Biochemist: The target is an AbrB family transcriptional regulator from Oscillospiraceae: MKHKIIDLTEPDNGCEGYQEGEEPTVTLTLDDGRRILVPDMTAYKMGWDTGAEISDEDIEKYTREA

The starting antibody Fv, numbered sequentially along each chain, is: VH: QVQLVESGGGLVKPGGSLRLSCAASGFTFSNFAMTWIRQAPGQGLEWVSYIDVLDDETYYADSVKGRFTISRDNAKNSLFLQMNSLRVEDTAVYYCARTGYFGSPYVWGQGTTVTVSS VL: DIQMTQSPSSLSASVGDRVTITCRASQSVRRYLNWYQQKPGKAPKLLIYAAKKLQSGVPSRFSGSGSGTDFTLTISSLQPEDFATYYCQQSQFGSPWTFGQGTRLEIK

Modelled complex:
Amino acid sequence: MKHKIIDLTEPDNGCEGYQEGEEPTVTLTLDDGRRILVPDMTAYKMGWDTGAEISDEDIEKYTREA
Amino acid sequence: QVQLVESGGGLVKPGGSLRLSCAASGFTFSNFAMTWIRQAPGQGLEWVSYIDVLDDETYYADSVKGRFTISRDNAKNSLFLQMNSLRVEDTAVYYCARTGYFGSPYVWGQGTTVTVSS
Amino acid sequence: DIQMTQSPSSLSASVGDRVTITCRASQSVRRYLNWYQQKPGKAPKLLIYAAKKLQSGVPSRFSGSGSGTDFTLTISSLQPEDFATYYCQQSQFGSPWTFGQGTRLEIK
Repeated sequence: MKHKIIDLTEPDNGCEGYQEGEEPTVTLTLDDGRRILVPDMTAYKMGWDTGAEISDEDIEKYTREA
Repeated sequence: QVQLVESGGGLVKPGGSLRLSCAASGFTFSNFAMTWIRQAPGQGLEWVSYIDVLDDETYYADSVKGRFTISRDNAKNSLFLQMNSLRVEDTAVYYCARTGYFGSPYVWGQGTTVTVSS
Repeated sequence: DIQMTQSPSSLSASVGDRVTITCRASQSVRRYLNWYQQKPGKAPKLLIYAAKKLQSGVPSRFSGSGSGTDFTLTISSLQPEDFATYYCQQSQFGSPWTFGQGTRLEIK
């Protein structure tokens, strides 16, 4: 099953907010109301941004804990 | 503090080779995609090459494809650009940069100068 | 490849002026558009990413707008330290990243 991505957002302190050892993540807001964290580079390469779709398989595989 | 330092620039004849290095510090190098961007004297910026974090996939501008090779050594916190078959139009300051969100290079080194001249 | 065309190529302005620089892409880059400031002898500095997001530490007089093919960088009240060359850059994955040719902003 696929879900439409309503928005993609970076952390509030942007590019300057990375800590040493911290994996860069972005937040996807889905059409079912979920907000999930995924790796930044994965979202960029997959085109996971407003108007794109993400599958349940990819959500399970790439979601990170907050 | 986050820092990138390029080295390896110099004077080389057309057809020659150079290897540029970029030493990174102050961040977990293996977590970030890295890029090379160049600027010819008095000219604008031109993207050269990109290397991601996953499977070390590499991408090149058409102007350098087949001649330049980007690589990284995560154990040494180092980014490299092997430049072969150099041409006069490759003369530029070469910057390494760390990519941020949305593919936005935001931490840049000071640059290293490559001059290709007979 | 996606061509990025900046306008104007150069302009003169006075401290306190409102300055507008535009960037046009030859095809849609959605919101993957960045703006940089470069002073002589220095590396570029990121001002705006994702078309309109202000990079940390950049003064709020800088703003970006647009999506798709037409983008604008605005300086609401020009300061002495803003005299520089400005570049737009598209960062869409899957094609070569490209820069605009630059806009030189000079003191009037």

Structural biologist: Every structure and outcome here is computed, and none is measured.

Biochemist: Does combining VH Tyr101 to Trp, VH Phe102 to Leu and VL Phe93 to Leu undermine the starting design?

Structural biologist: Yes, severely, in the prediction. Originally, VH Tyr101 nestles among target Glu10, Pro11, Tyr18 and their neighbors, while the phenylalanines cover target Leu8, Glu10, Tyr44 and Lys45. The variant has no reliable pose, so I can't apportion blame.

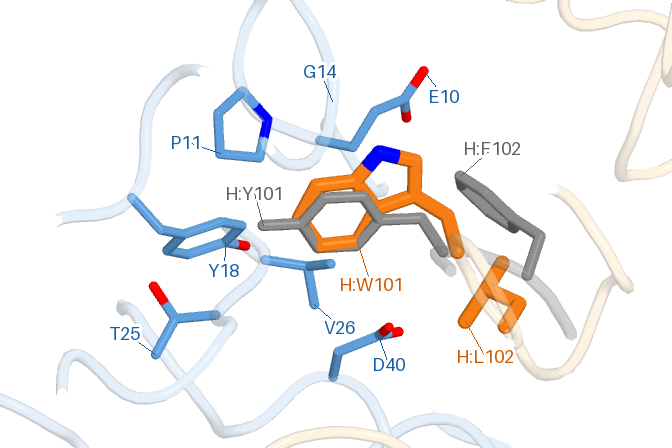
VH Tyr101 to Trp and Phe102 to Leu near target Glu10, Tyr18 and Asp40, with old side chains gray, new ones orange and target residues blue. The close-ups each come from a single predicted structure, whose polar contacts are dashed; the discussion ignores those that don't recur across predictions.

Biochemist: Would ordering VL Arg30 to Tyr give me a better binder?

Structural biologist: No, a worse one is predicted. Arginine grazes target Asp49, while tyrosine makes no lasting contact. Positive charge probably suits that acidic neighbor.

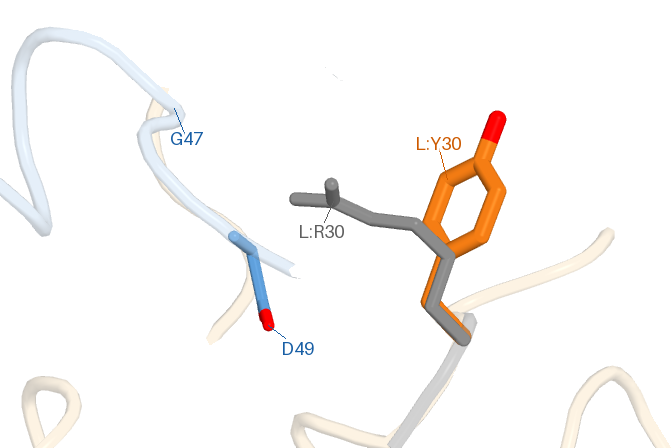
VL Arg30 to Tyr beside target Gly47 and Asp49.

Biochemist: Would VH Phe32 to Val, Asp52 to Ile and Val53 to Phe hurt binding?

Structural biologist: No, they should help, by the prediction. VH Val32 keeps target Tyr18 but releases Pro24. VH Ile52 replaces a salt bridge to target Lys45 with packing, plausibly along its hydrocarbon stem, while VH Phe53 loses target Met41. No single mutation can take credit, but together they become the running best.

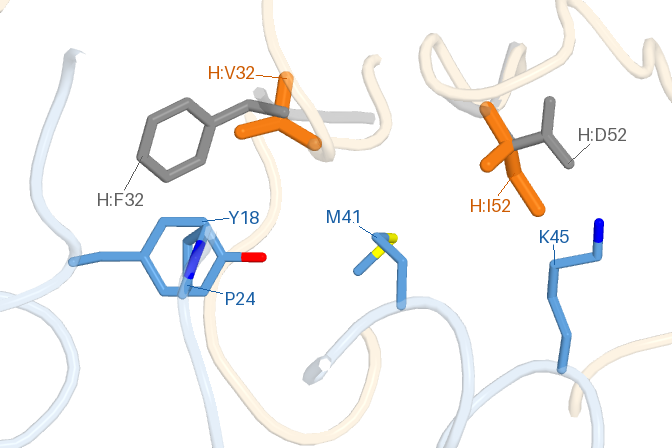
VH Asp52 to Ile and Phe32 to Val with target Tyr18, Pro24, Met41 and Lys45.

Biochemist: Does the variant with VH Asn31 to Gly and Tyr106 to Met bind less well than the running best?

Structural biologist: Yes, less well in the model. VH position 31 is marginal either way. Methionine still touches target Cys15 but lacks tyrosine's hydrogen bond to its backbone, and VH Ile52 leaves target Lys45. Either loss might matter.

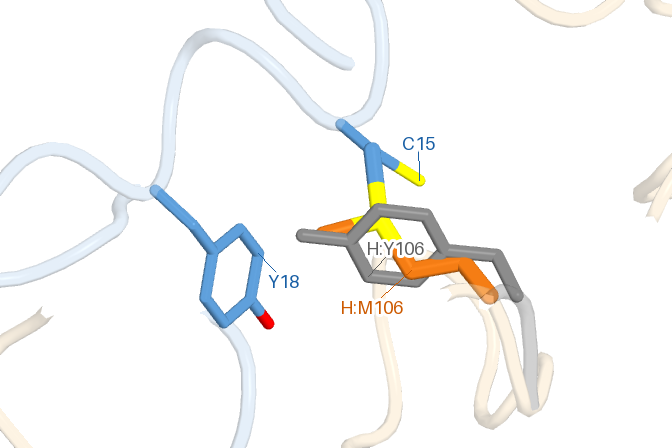
VH Tyr106 to Met near target Cys15 and Tyr18.

Biochemist: Do VH Val32 to His, VH Tyr101 to Leu and VL Phe93 to Leu undermine the running best?

Structural biologist: Yes, the predicted drop is large. VH His32 trades target Tyr18 for Pro24, VH Leu101 loses target Pro11, Tyr18 and Val26, and VL Leu93 loses target Tyr44. The smaller leucines seem to leave hydrophobic surface uncovered.

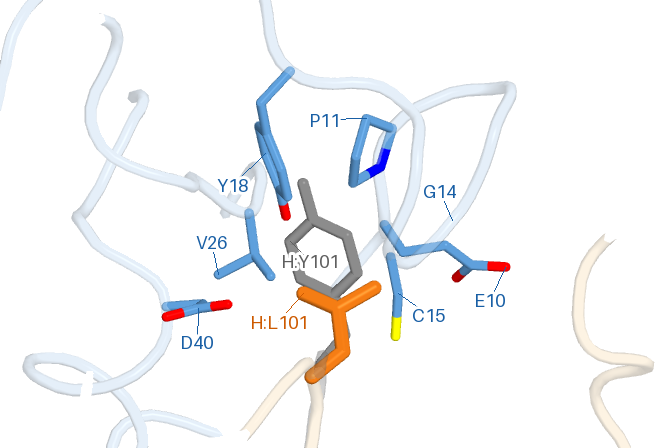
VH Tyr101 to Leu among target Glu10, Pro11, Tyr18 and Val26.

Biochemist: Would ordering VL Ser56 to Asn get me a better binder?

Structural biologist: No, I'd expect an equivalent one. Asparagine still rests on target Glu16 and adds a hydrogen bond to the target's Asn13 backbone, perhaps merely replacing one with water. Serine stays.

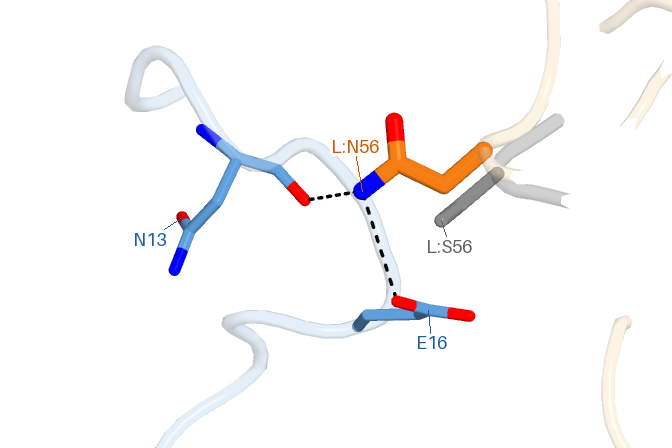
VL Ser56 to Asn beside target Asn13 and Glu16.

Biochemist: Would VH Thr99 to Asn, VH Phe102 to Leu and VL Trp97 to Phe hurt?

Structural biologist: Yes, they're predicted to. VH position 99 remains peripheral. VH Leu102 keeps target Leu8 and gains a hydrogen bond from its backbone to target Asp40, but loses target Glu10. VL Phe97 lacks the indole NH that bonds to target Tyr44, another possible cost.

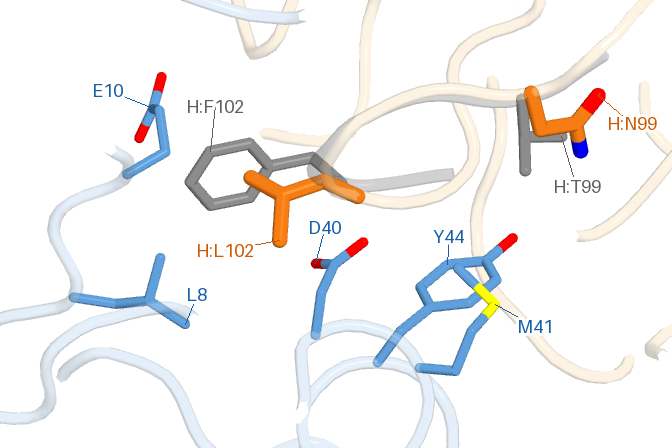
VH Phe102 to Leu and Thr99 to Asn with target Leu8, Glu10 and Asp40.

Biochemist: Does the VH Ala33 to Ile variant bind less well?

Structural biologist: No, it's predicted to bind better and becomes the running best. Alanine touches only target Met41, whereas isoleucine also reaches Tyr44, likely filling spare hydrophobic space. Elsewhere, VL Arg30 gains a hydrogen bond to the target's Gly47 backbone, while VH Arg98 loses one to target Tyr18.

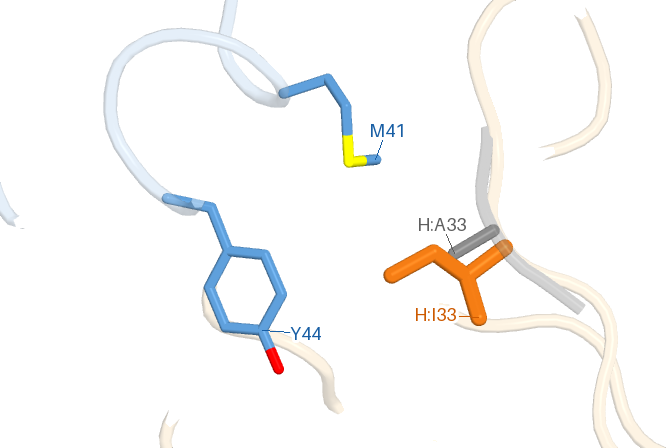
VH Ala33 to Ile against target Met41 and Tyr44.

Biochemist: Do VH Ile33 to Met, VL Gln92 to Asp and VL Phe93 to Val undermine that?

Structural biologist: No, the model says they build on it, so they carry forward. VH Met33 keeps target Met41 and Tyr44, VL Val93 keeps target Tyr44 and Lys45, and VL position 92 still only brushes Tyr44. Such similar contacts don't explain the gain.

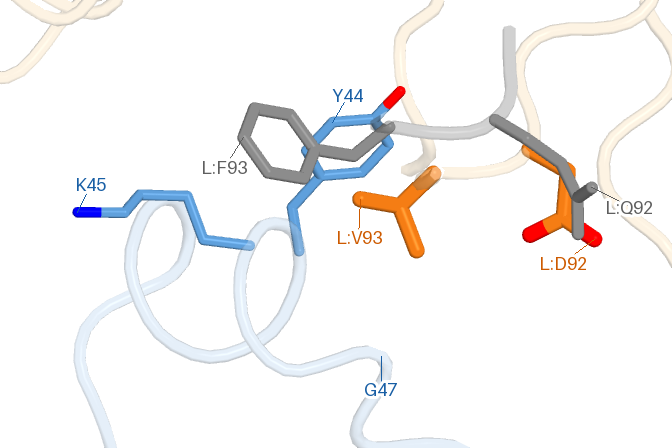
VL Phe93 to Val and Gln92 to Asp near target Tyr44, Lys45 and Gly47.

Biochemist: Would ordering VH Phe27 to Asn give me a better binder?

Structural biologist: No, predicted binding is about level, so phenylalanine stays. Asparagine sits closer against target Glu20, but VH Arg98 loses its packing on target Tyr18, possibly canceling any benefit.

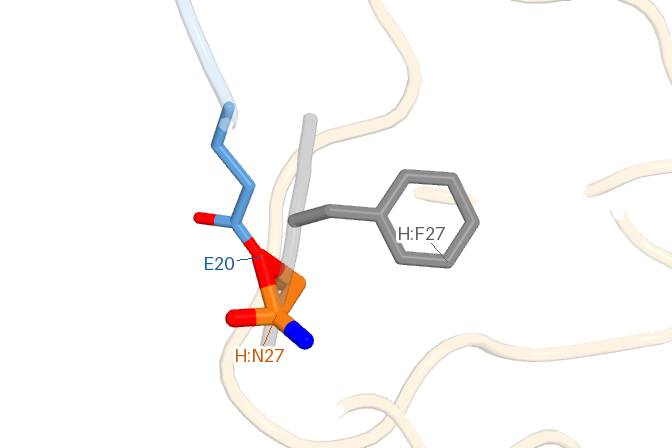
VH Phe27 to Asn beside target Glu20.

Biochemist: Would VH Met33 to Ile with Tyr101 to Leu hurt?

Structural biologist: Yes, badly, the prediction says. VH Ile33 keeps methionine's partners, but VH Leu101 loses target Glu10, Tyr18 and Val26, and VL Arg31 lets go of target Asp7 and Leu8. Since isoleucine served well earlier, I suspect the leucine.

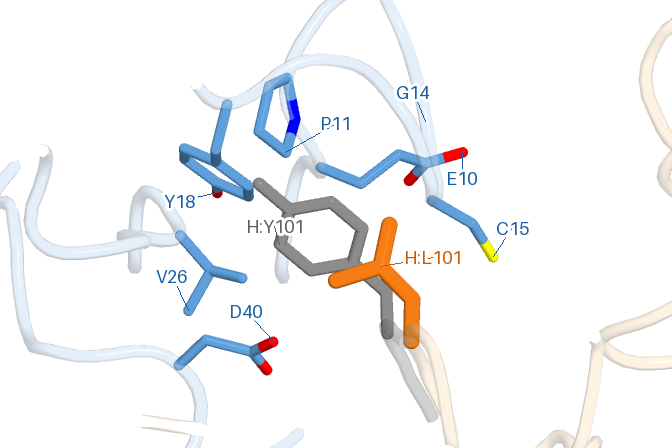
VH Tyr101 to Leu with target Glu10, Tyr18, Val26 and Asp40.

Biochemist: Does the variant with VH Phe29 to Leu and Tyr106 to Asp bind less well?

Structural biologist: No, it's modelled to bind better and becomes the running best. VH position 29 stays off the target, and VH Asp106 gives up target Cys15. Meanwhile, VL Tyr49 hydrogen-bonds to that cysteine's backbone and VH Phe53 settles onto target Thr42 and Lys45, so the benefit may be indirect.

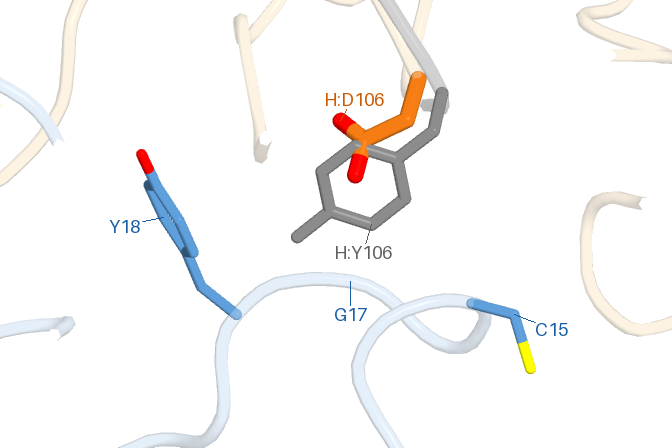
VH Tyr106 to Asp near target Cys15, Gly17 and Tyr18.

Biochemist: Does a step with VH Asp106 to Ser, VL Tyr32 to Phe and VL Ser56 to His undermine that design?

Structural biologist: Yes, greatly, as modelled. VH Ser106 drops aspartate's faint contacts, and VL His56 keeps serine's with target Cys15 and Glu16. VL Phe32 still packs but has no hydroxyl to bond with target Asp49, a plausible cost. VH Phe53 also leaves target Thr42 and Lys45.

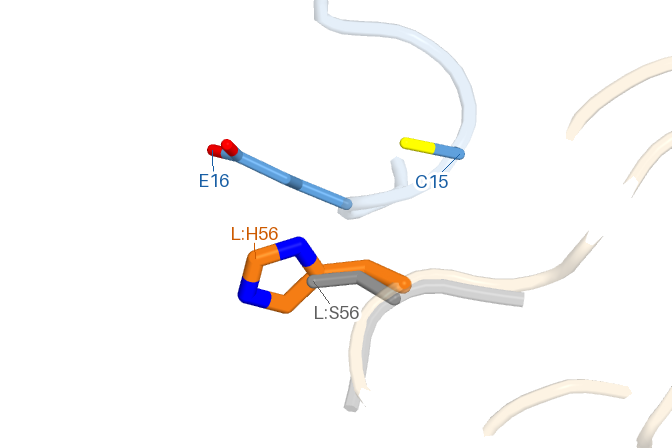
VL Ser56 to His beside target Cys15 and Glu16.

Biochemist: Would ordering VH Gly103 to Thr with VL Arg30 to Gln improve my binder?

Structural biologist: No, expect a worse one. Threonine presses on target Tyr44, which glycine only skims, but glutamine loses arginine's hydrogen bond to the target's Gly47 backbone. That echoes the earlier VL Arg30 result, though crowding could contribute too.

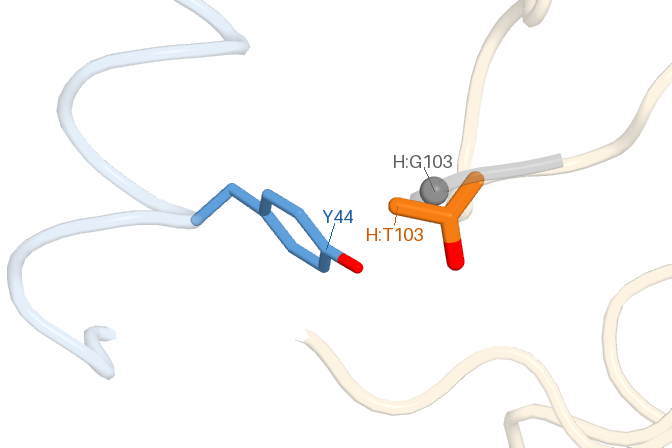
VH Gly103 to Thr beside target Tyr44.

Biochemist: Would VH Val32 to Leu, Ile52 to Val and Tyr101 to Phe hurt?

Structural biologist: Yes, a large loss is predicted. VH Leu32 loosens from target Tyr18, and the shorter VH Val52 loses target Met41 and scarcely reaches Lys45. VH Phe101 retains tyrosine's packing partners, so this step doesn't prove the hydroxyl matters.

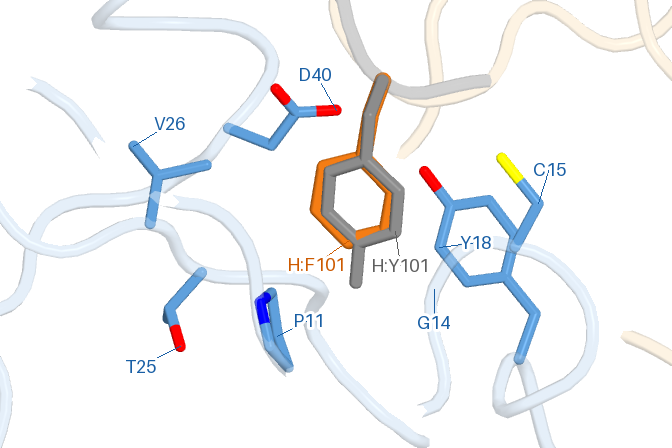
VH Tyr101 to Phe among target Pro11, Tyr18, Val26 and Asp40.

Biochemist: Does the variant with VH Gly100 to Tyr, VH Gly103 to Leu and VL Tyr49 to Phe bind less well?

Structural biologist: Yes, far less well in the prediction. VH Tyr100 reaches target Gly17 and VH Leu103 reaches target Met41 and Tyr44, but the pose shifts, suggesting the glycines leave little room. VL Phe49 also forfeits hydrogen bonds to target Glu10 and the Cys15 backbone.

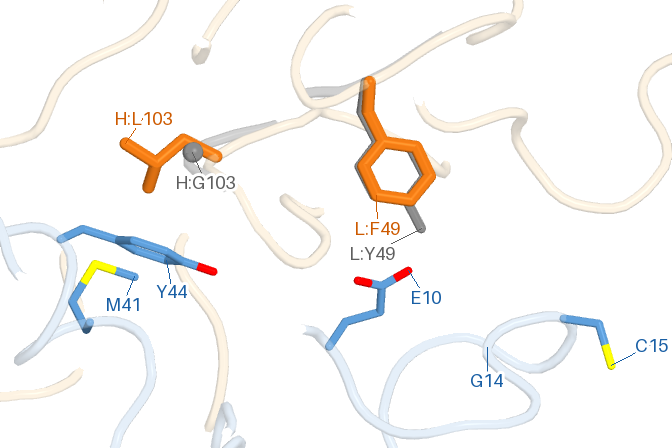
VL Tyr49 to Phe and VH Gly103 to Leu with target Glu10, Cys15, Met41 and Tyr44.

Biochemist: Do VH Ile52 to His, Tyr59 to Asp and Arg98 to Lys undermine the running best?

Structural biologist: Yes, the computed loss is large. VH His52 keeps isoleucine's partners and bonds to the target's Met41 backbone, and VH position 98 stays marginal. But VH Asp59 and Phe53 both lose target Lys45, which may prefer packing to extra negative charge.

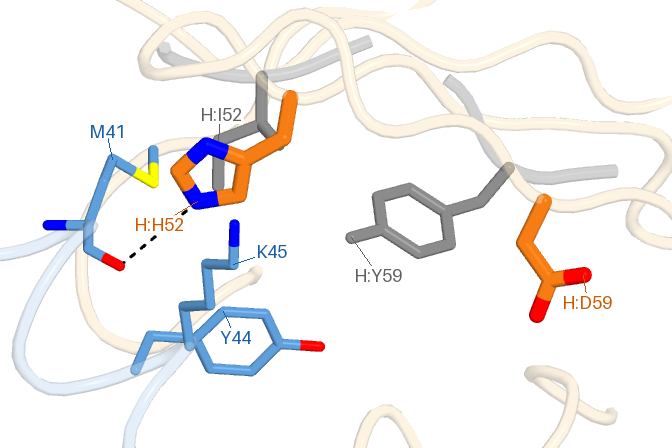
VH Ile52 to His and Tyr59 to Asp near target Met41, Tyr44 and Lys45.

Biochemist: Would ordering VH Tyr50 to Leu, VH Thr99 to Val and VL Tyr32 to Asn give me a better binder?

Structural biologist: No, a far worse one is predicted. VH Leu50 loses the hydrogen bond to target Lys45, VL Asn32 loses target Tyr44 and Asp49, and VH position 99 changes little. Both replacements for tyrosine look too short.

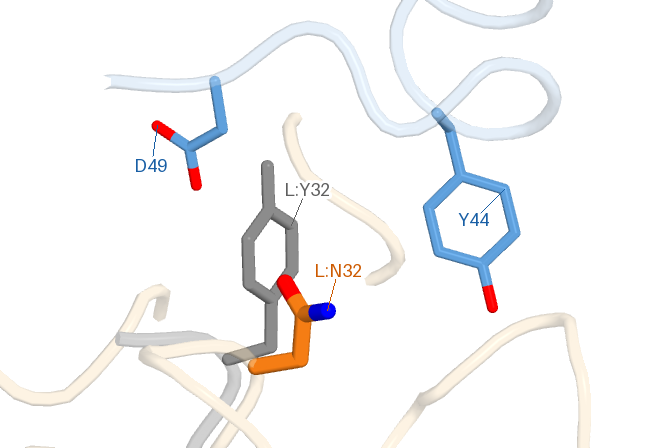
VL Tyr32 to Asn near target Tyr44 and Asp49.

Biochemist: Which design is best overall?

Structural biologist: The one from the VH Phe29 to Leu and Tyr106 to Asp step, predicted with a confident interface to bind far better than the start: VH: QVQLVESGGGLVKPGGSLRLSCAASGFTLSNVMMTWIRQAPGQGLEWVSYIIFLDDETYYADSVKGRFTISRDNAKNSLFLQMNSLRVEDTAVYYCARTGYFGSPDVWGQGTTVTVSS VL: DIQMTQSPSSLSASVGDRVTITCRASQSVRRYLNWYQQKPGKAPKLLIYAAKKLQSGVPSRFSGSGSGTDFTLTISSLQPEDFATYYCQQSDVGSPWTFGQGTRLEIK

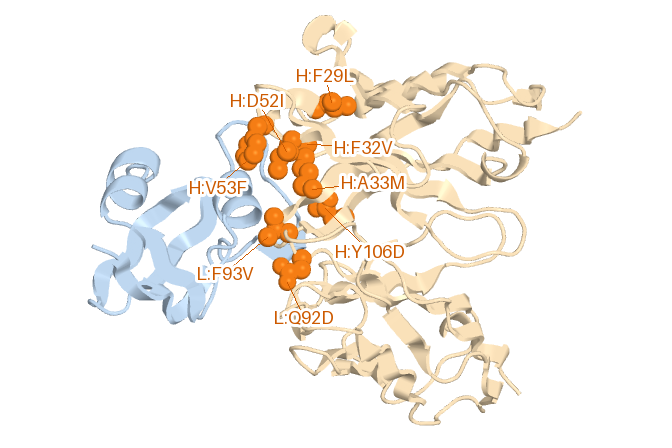
The final complex, with the target pale blue, the binder pale orange and side chains differing from the start as orange spheres.

Biochemist: So what does this target want?

Structural biologist: The predictions favor hydrophobic side chains against the target helix bearing Met41, Tyr44 and Lys45: methionine or isoleucine at VH 33, with VH Ile52, VH Phe53, VH Tyr59 and VL Val93. They favor aromatic VH Tyr101 over target Pro11, Tyr18 and Val26, with VH Phe102 on target Leu8 and Glu10.

Around that packing, they favor hydrogen-bond donors and positive charge: VL Arg30, Arg31 and Tyr32 near target Asp7, Gly47 and Asp49, VL Tyr49 and Lys53 at target Glu10, VL Trp97 at target Tyr44, and VH Tyr50 at target Lys45.

Avoid replacing VH Tyr101 or VL Arg30, stripping those tyrosine hydroxyls, or enlarging VH Gly100 and Gly103, bearing in mind that most of this evidence comes from combined mutations.